User: The target is a bacterial TfoX N-terminal domain-containing protein.

Target sequence: MPAKHDGFKDFVLDQLSDMSGVRCRAMFGGHGLYRGTAFFGIIHKGRLYFKVTPRTVARYKNHGMAPFRPNAKQTLSSFYEVPVEIIEDAEQVIDWAVASVPR

Starting minibinder: SEEEELLLQMVLAIFAQIAIKATGKATEKGYRQARNFIRKHLKEEIKKAEGEDKEELKRVLERFNRIAEAIRERAIGMTLEELERELERLKREL

Here is the predicted structure of the unmutated complex.
Amino acid sequence: MPAKHDGFKDFVLDQLSDMSGVRCRAMFGGHGLYRGTAFFGIIHKGRLYFKVTPRTVARYKNHGMAPFRPNAKQTLSSFYEVPVEIIEDAEQVIDWAVASVPR
Amino acid sequence: SEEEELLLQMVLAIFAQIAIKATGKATEKGYRQARNFIRKHLKEEIKKAEGEDKEELKRVLERFNRIAEAIRERAIGMTLEELERELERLKREL
């Protein structure tokens, strides 16, 4: 496999580069995303997931996105996949990321 | 260290998410599944790591084990919000 997973993580961090305080930690076969100390996102196997609330989940569902399933048996129901079209637009992915930071 | 704290925070968040079942409540099965998931992945990361990174991961696993034991019976029946709140409290105390 080419370094696609490393390339995807680097692409996501670049798209988020205008968002202050973003940190990334490798773990669980992927990466965790934080703003300061607030864990808000997961990168796993070439896909990006953000933490959702009842107020933010609708736009994920409207894009046909589903909760993160790290394997066949587990689902993280508060983390939804970010659509590719959002990831590819730095302004939009930052908007969605900021909304995902816990208060 | 700050990096240890960030890692433990992520670990506990994932633990809580897996422990909650379709009813919106943690169950004994959910607790065991979440604990086993976290322990397995931390042990795999420890096996690959070297030096200070390895020691940091061992401390995170040790702290996770203490927190998981402390909440074991009390977790059953908690909502996600309740479980997250209690895990954060235990993280500060232990």

Model: All structures and effects on binding here are computational predictions, not measurements.

User: What does the first trial, Q17N in the binder, do?

Model: Q17N is predicted to bind better, and it becomes the parent, the design that further mutations build on. On binder helix 1, glutamine lies against the target's L76, S78 and F79. Asparagine keeps the L76 and F79 contacts and the hydrogen bonds to S78, while giving up packing on S78 and a bond to the S77 backbone. The shorter amide may fit this loop more comfortably, though the contacts show no obvious gain.

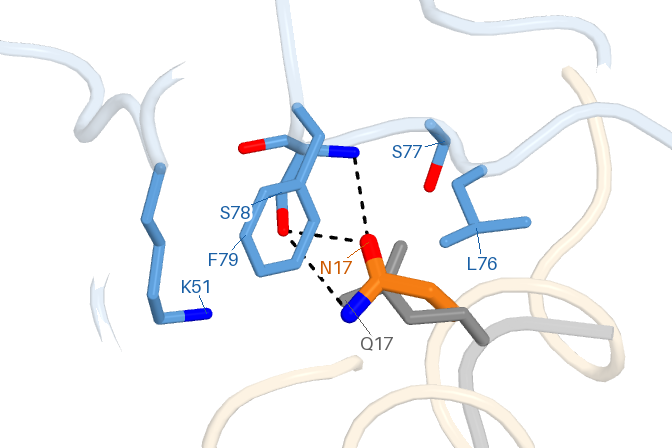
Q17N near target L76, S77, S78 and F79, with the old side chain gray, the new one orange and target residues blue. In every panel, a dashed line is a polar contact in that particular model; only those that persist from model to model count as bonds in the text.

User: What about L6I, earlier in that helix?

Model: It ranks lower than the parent. Leucine touches the target's Y34 and T37, with a backbone hydrogen bond to Y34, whereas isoleucine retains only the Y34 packing. The salt bridge from binder E2 to target R23 also goes. Branching next to the backbone probably suits this spot poorly.

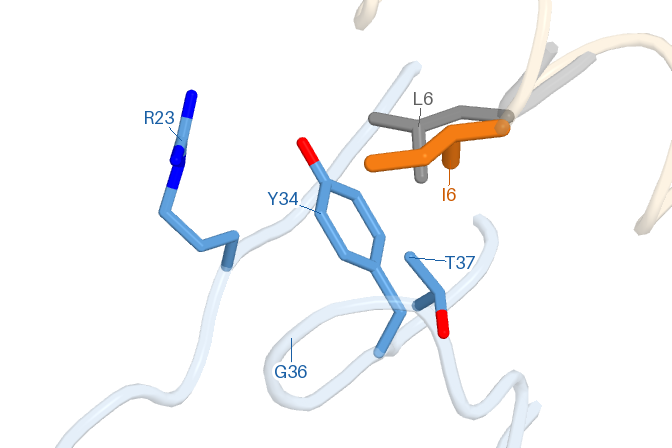
L6I beside target R23, Y34 and T37.

User: And L6M/Q9N?

Model: This pair is predicted to bind more tightly, and both mutations are carried forward. Methionine loses the backbone bond to target Y34 but spans R23, Y34 and T37, plausibly because it is flexible and unbranched. Binder N9 keeps glutamine's hydrogen bond to the target's T37 backbone while letting go of F39. Neither mutation can be credited alone.

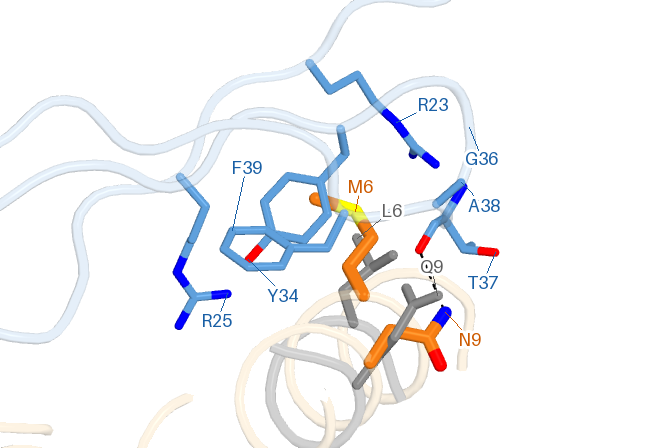
L6M/Q9N with target R23, Y34, T37 and F39.

User: How does E2R/N9A fare?

Model: It ranks about the same, so the parent stays. At the start of helix 1, arginine replaces a salt bridge to target R23 with contact between like charges, and alanine cannot hydrogen-bond to the target's T37 backbone. A new backbone bond from binder M6 to target Y34 may compensate, or those polar contacts may matter little.

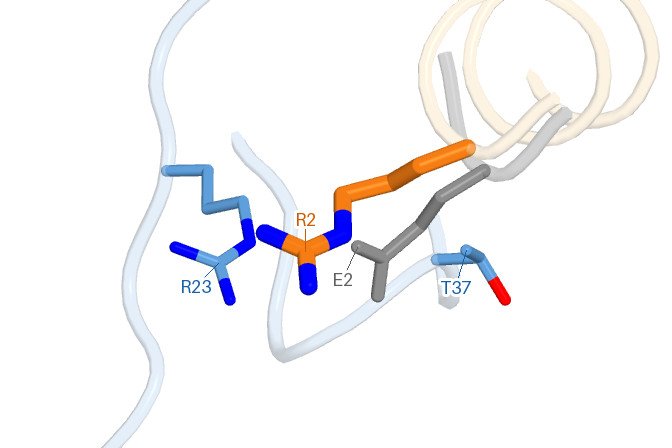
E2R next to target R23 and T37.

User: What happens with N9A/H41M?

Model: The design is inferior by the score. Position 9 again loses its bond to target T37. On helix 2, methionine rests against target F28 as histidine did, but binder I14 loses touch with that ring. Since N9A was tolerated alongside E2R, H41M is the likelier cause, though it is not isolated.

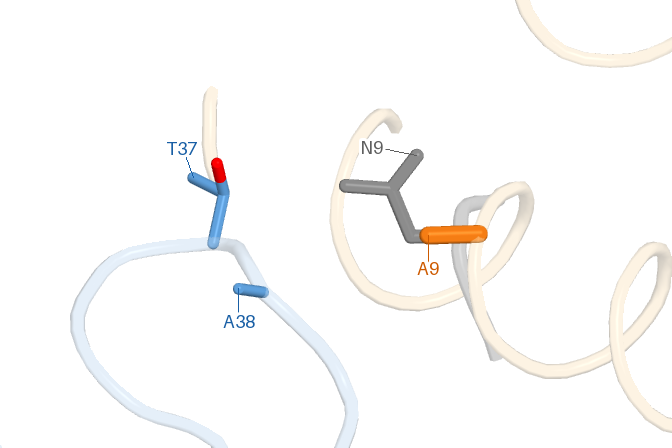
N9A beside target T37 and A38.

User: What does L7F/V11L do?

Model: Predicted binding is essentially unchanged, and neither is kept. On helix 1, phenylalanine holds leucine's contact with target M27 but drops R25, while L11 meets target F28 just as valine did. Extra hydrophobic bulk here seems to add little.

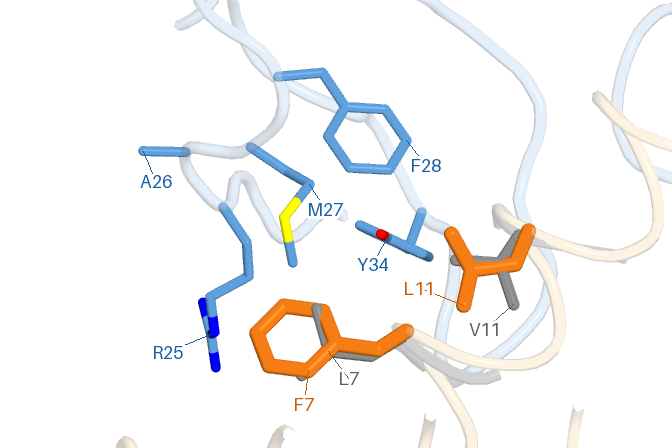
L7F/V11L with target R25, M27 and F28.

User: And the charge reversal K21D?

Model: It ranks level with the parent and is left out. Position 21 lies in a binder loop, where neither lysine nor aspartate makes lasting contact with the target.

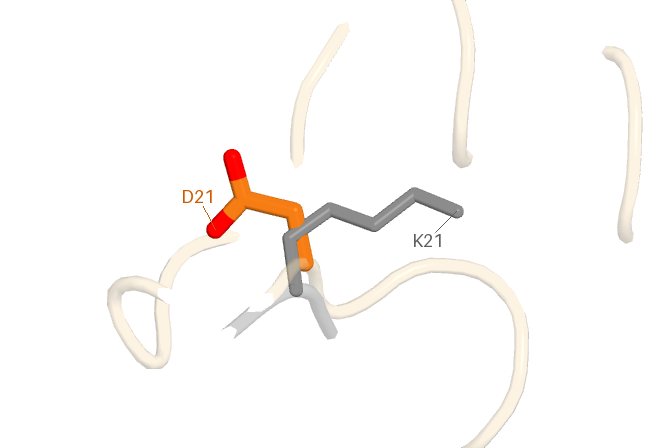
K21D, with no target residue near enough to draw.

User: How about E3D/M6H?

Model: That design is predicted to bind far more weakly. Aspartate keeps the salt bridge to target R25 but no longer lies against it. Histidine still touches the target's Y34 and T37 and adds hydrogen bonds involving R23, Y34 and G36, yet the packing on R23 goes, and binder E2 and E5 leave target T37. The new hydrogen bonds apparently do not repay the lost packing.

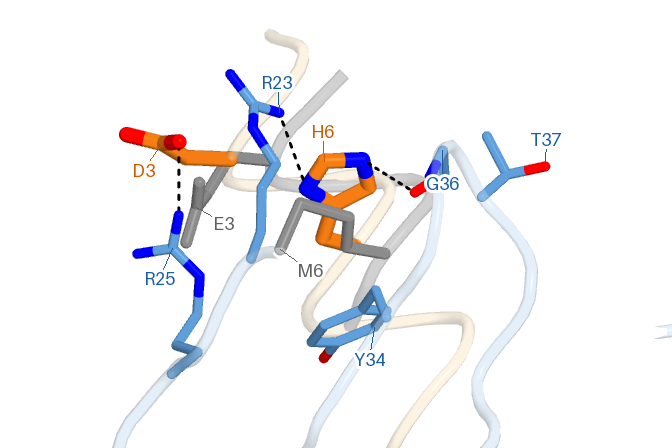
E3D/M6H among target R23, R25, Y34, G36 and T37.

User: What if the pair is E3D/E56I?

Model: The ranking hardly moves, and the parent stands. Binder D3 forms salt bridges with the target's R23 and R25. Isoleucine removes a bridge from helix 3 to R25, but binder D53 supplies another. Tolerance of E3D here points to M6H as the main problem in the previous trial.

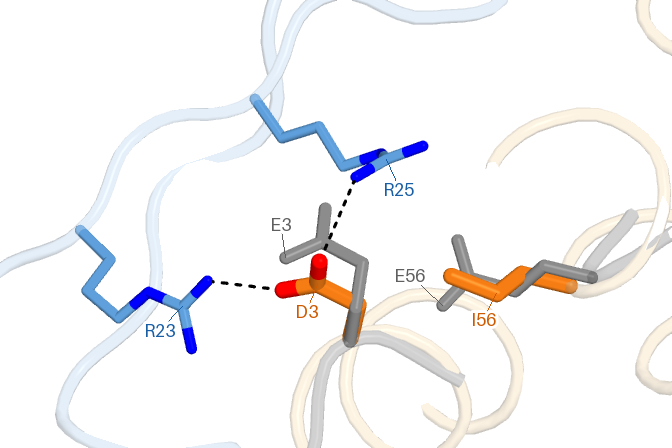
E3D/E56I near target R23 and R25.

User: What comes of F37Y/H41R on helix 2?

Model: It ranks higher and becomes the parent. Arginine keeps histidine's contact with target F28 and adds a hydrogen bond to its backbone. Tyrosine, like phenylalanine before it, only grazes the target loop around N71 and Q74. A long side chain that both packs and donates a hydrogen bond is a plausible source of the gain, but the two mutations arrive together.

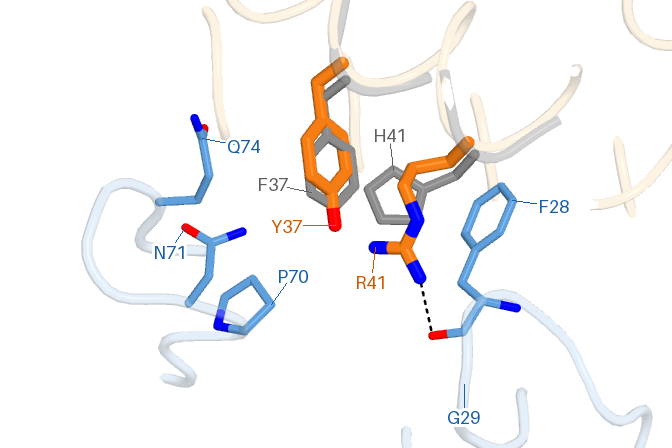
F37Y/H41R with target F28, P70, N71 and Q74.

User: And K21D/D53E?

Model: No real difference in binding is predicted, so neither is adopted. Binder position 21 remains away from the target. On helix 3, the longer glutamate reaches target R25 and forms a salt bridge, which may be redundant because other binder acids are already near that arginine.

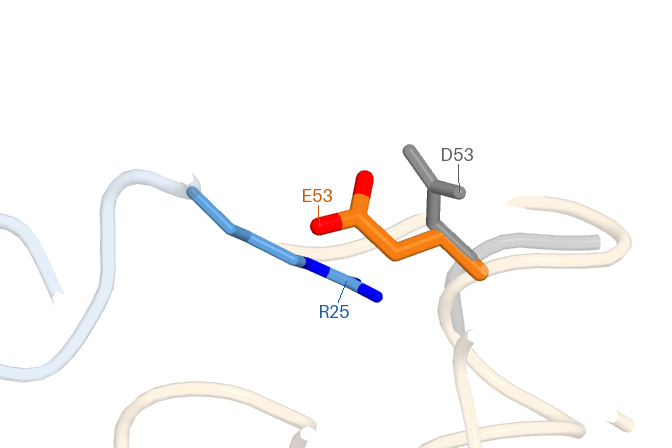
D53E beside target R25.

User: How does M6W/L7I compare?

Model: It ranks far worse. Isoleucine preserves leucine's contacts with target R25 and M27. Tryptophan touches the same target residues as methionine and even bonds to the G36 backbone, but binder E2 and E3 lose their salt bridges to target R23. The bulky ring may disturb how the start of helix 1 sits.

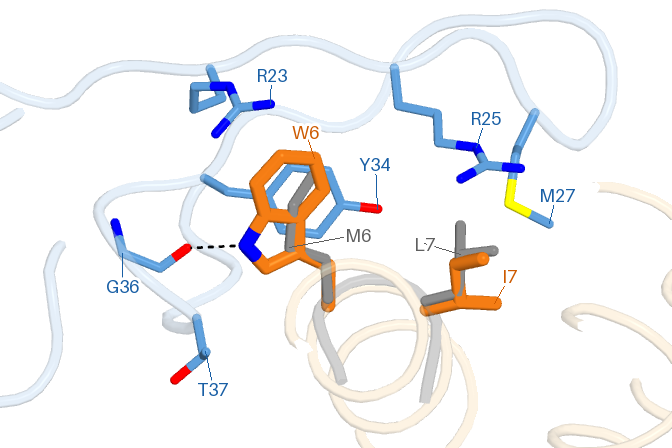
M6W/L7I with target R23, R25, M27, Y34 and G36.

User: What about M10W alone?

Model: Weaker binding is predicted. In the middle of helix 1, methionine nestles among the target's M27, Y34 and F39. Tryptophan reaches these plus F28, H31 and G32, but binder I14 comes off target F28. Touching more residues need not mean fitting better, and the ring may crowd its neighbours.

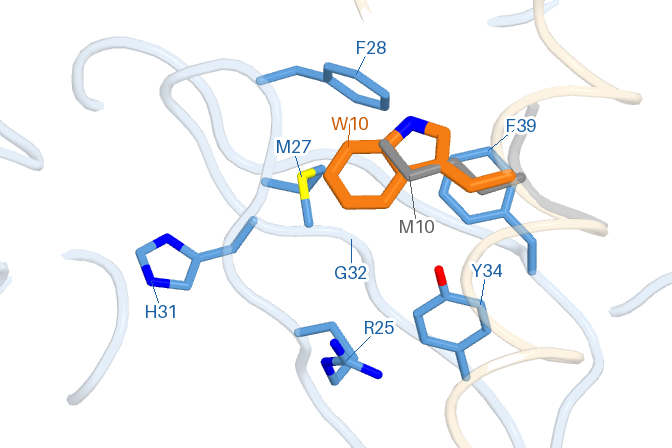
M10W among target M27, F28, H31, G32, Y34 and F39.

User: What is the result of Y37F/E84W?

Model: This pair ranks below the parent. The restored phenylalanine settles against target Q74, while tryptophan on helix 4 gives up the salt bridge to target K51 and merely brushes it. Losing that charge pair is a reasonable explanation, although the missing tyrosine hydroxyl could also contribute.

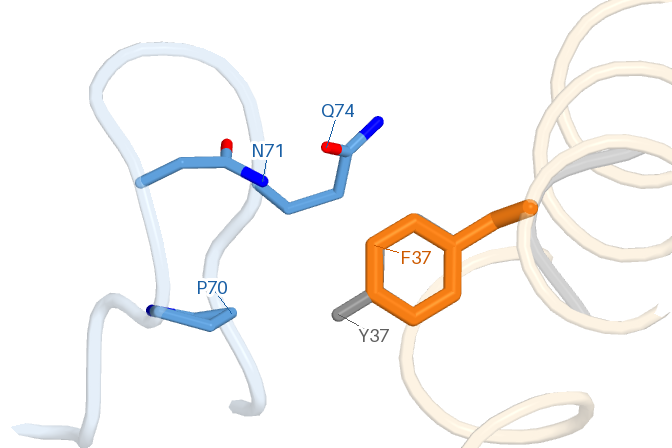
Y37F near target P70, N71 and Q74.

User: And M6W/R41V?

Model: By the score, it is far inferior. Tryptophan contacts target R25 in place of R23. Valine still touches target F28 but cannot make arginine's bond to its backbone, and binder E45 loses its own bond there. Either mutation could hurt, and both designs containing M6W have fallen steeply.

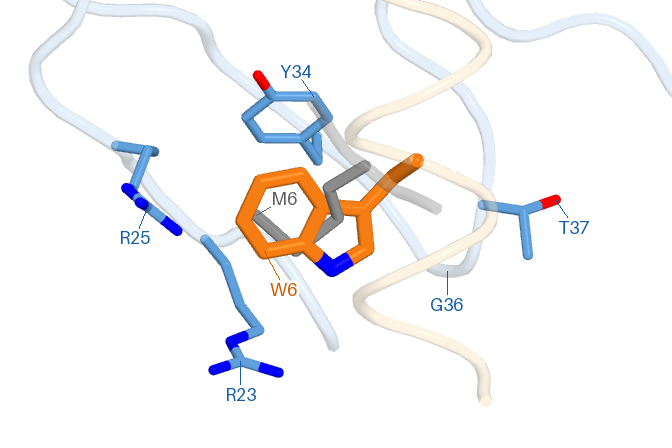
M6W beside target R23, R25, Y34 and T37.

User: What does E2D/L42V change?

Model: It ties with the parent, near enough, and is not kept. Aspartate maintains the salt bridge to target R23, and valine on helix 2 still reaches target F28. Shorter side chains of the same character seem adequate at both positions.

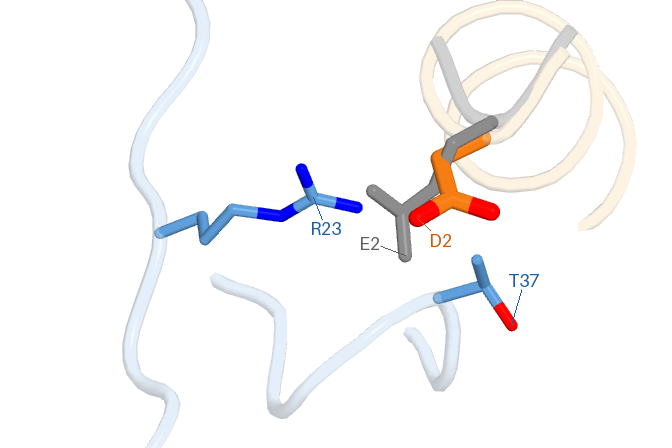
E2D next to target R23 and T37.

User: How does E5Q/M10I do?

Model: It is predicted to bind much worse. Glutamine leans on target T37 as glutamate did. Isoleucine, however, keeps only F39 of methionine's target partners, losing M27 and Y34, and binder L57 also parts from target M27. This suggests that a short, branched residue cannot span the site, though E5Q is not ruled out.

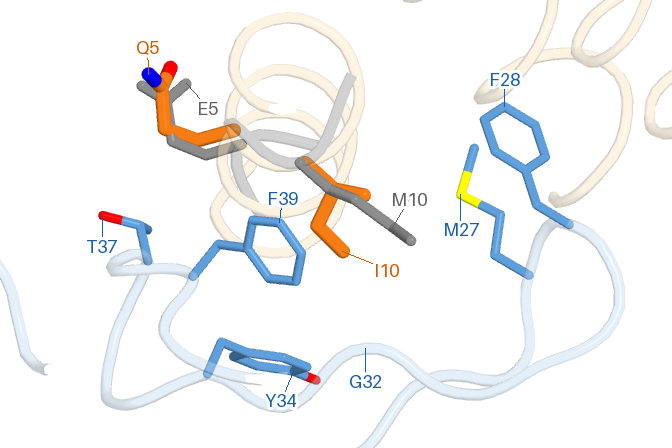
E5Q/M10I with target M27, Y34, T37 and F39.

User: Which design is best overall, and what does this target want from a binder?

Model: The best carries L6M/Q9N/Q17N/F37Y/H41R. It ranks far above the start, and its interface is predicted with confidence.

Final sequence: SEEEEMLLNMVLAIFANIAIKATGKATEKGYRQARNYIRKRLKEEIKKAEGEDKEELKRVLERFNRIAEAIRERAIGMTLEELERELERLKREL

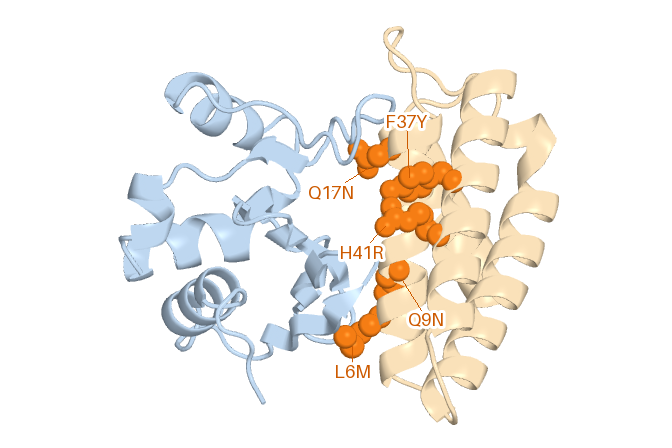
The final complex, with the target pale blue, the binder pale orange and side chains that differ from the start as orange spheres.

The predictions favor an interface carried by binder helix 1, with flexible, unbranched methionines at positions 6 and 10. M6 lies across the target's R23, Y34 and T37, and M10 across its M27, Y34 and F39. Hydrophobic binder residues at 7, 11, 13, 14 and 18 extend this surface, taking in target F28 and L76. At binder position 17, asparagine is preferred to glutamine against the target's S78 loop, the only gain traced to a single mutation.

Around that core, the favored design has asparagine at 9 and arginine at 41 bonding to the target backbone at T37 and F28, tyrosine at 37, and glutamate at 84 paired with target K51. Individual salt bridges to the target's R23 and R25 appear more negotiable. The predictions argue against isoleucine or bulky rings at binder positions 6 and 10 and, less certainly because those mutations came in pairs, against hydrophobic replacements at 41 and 84.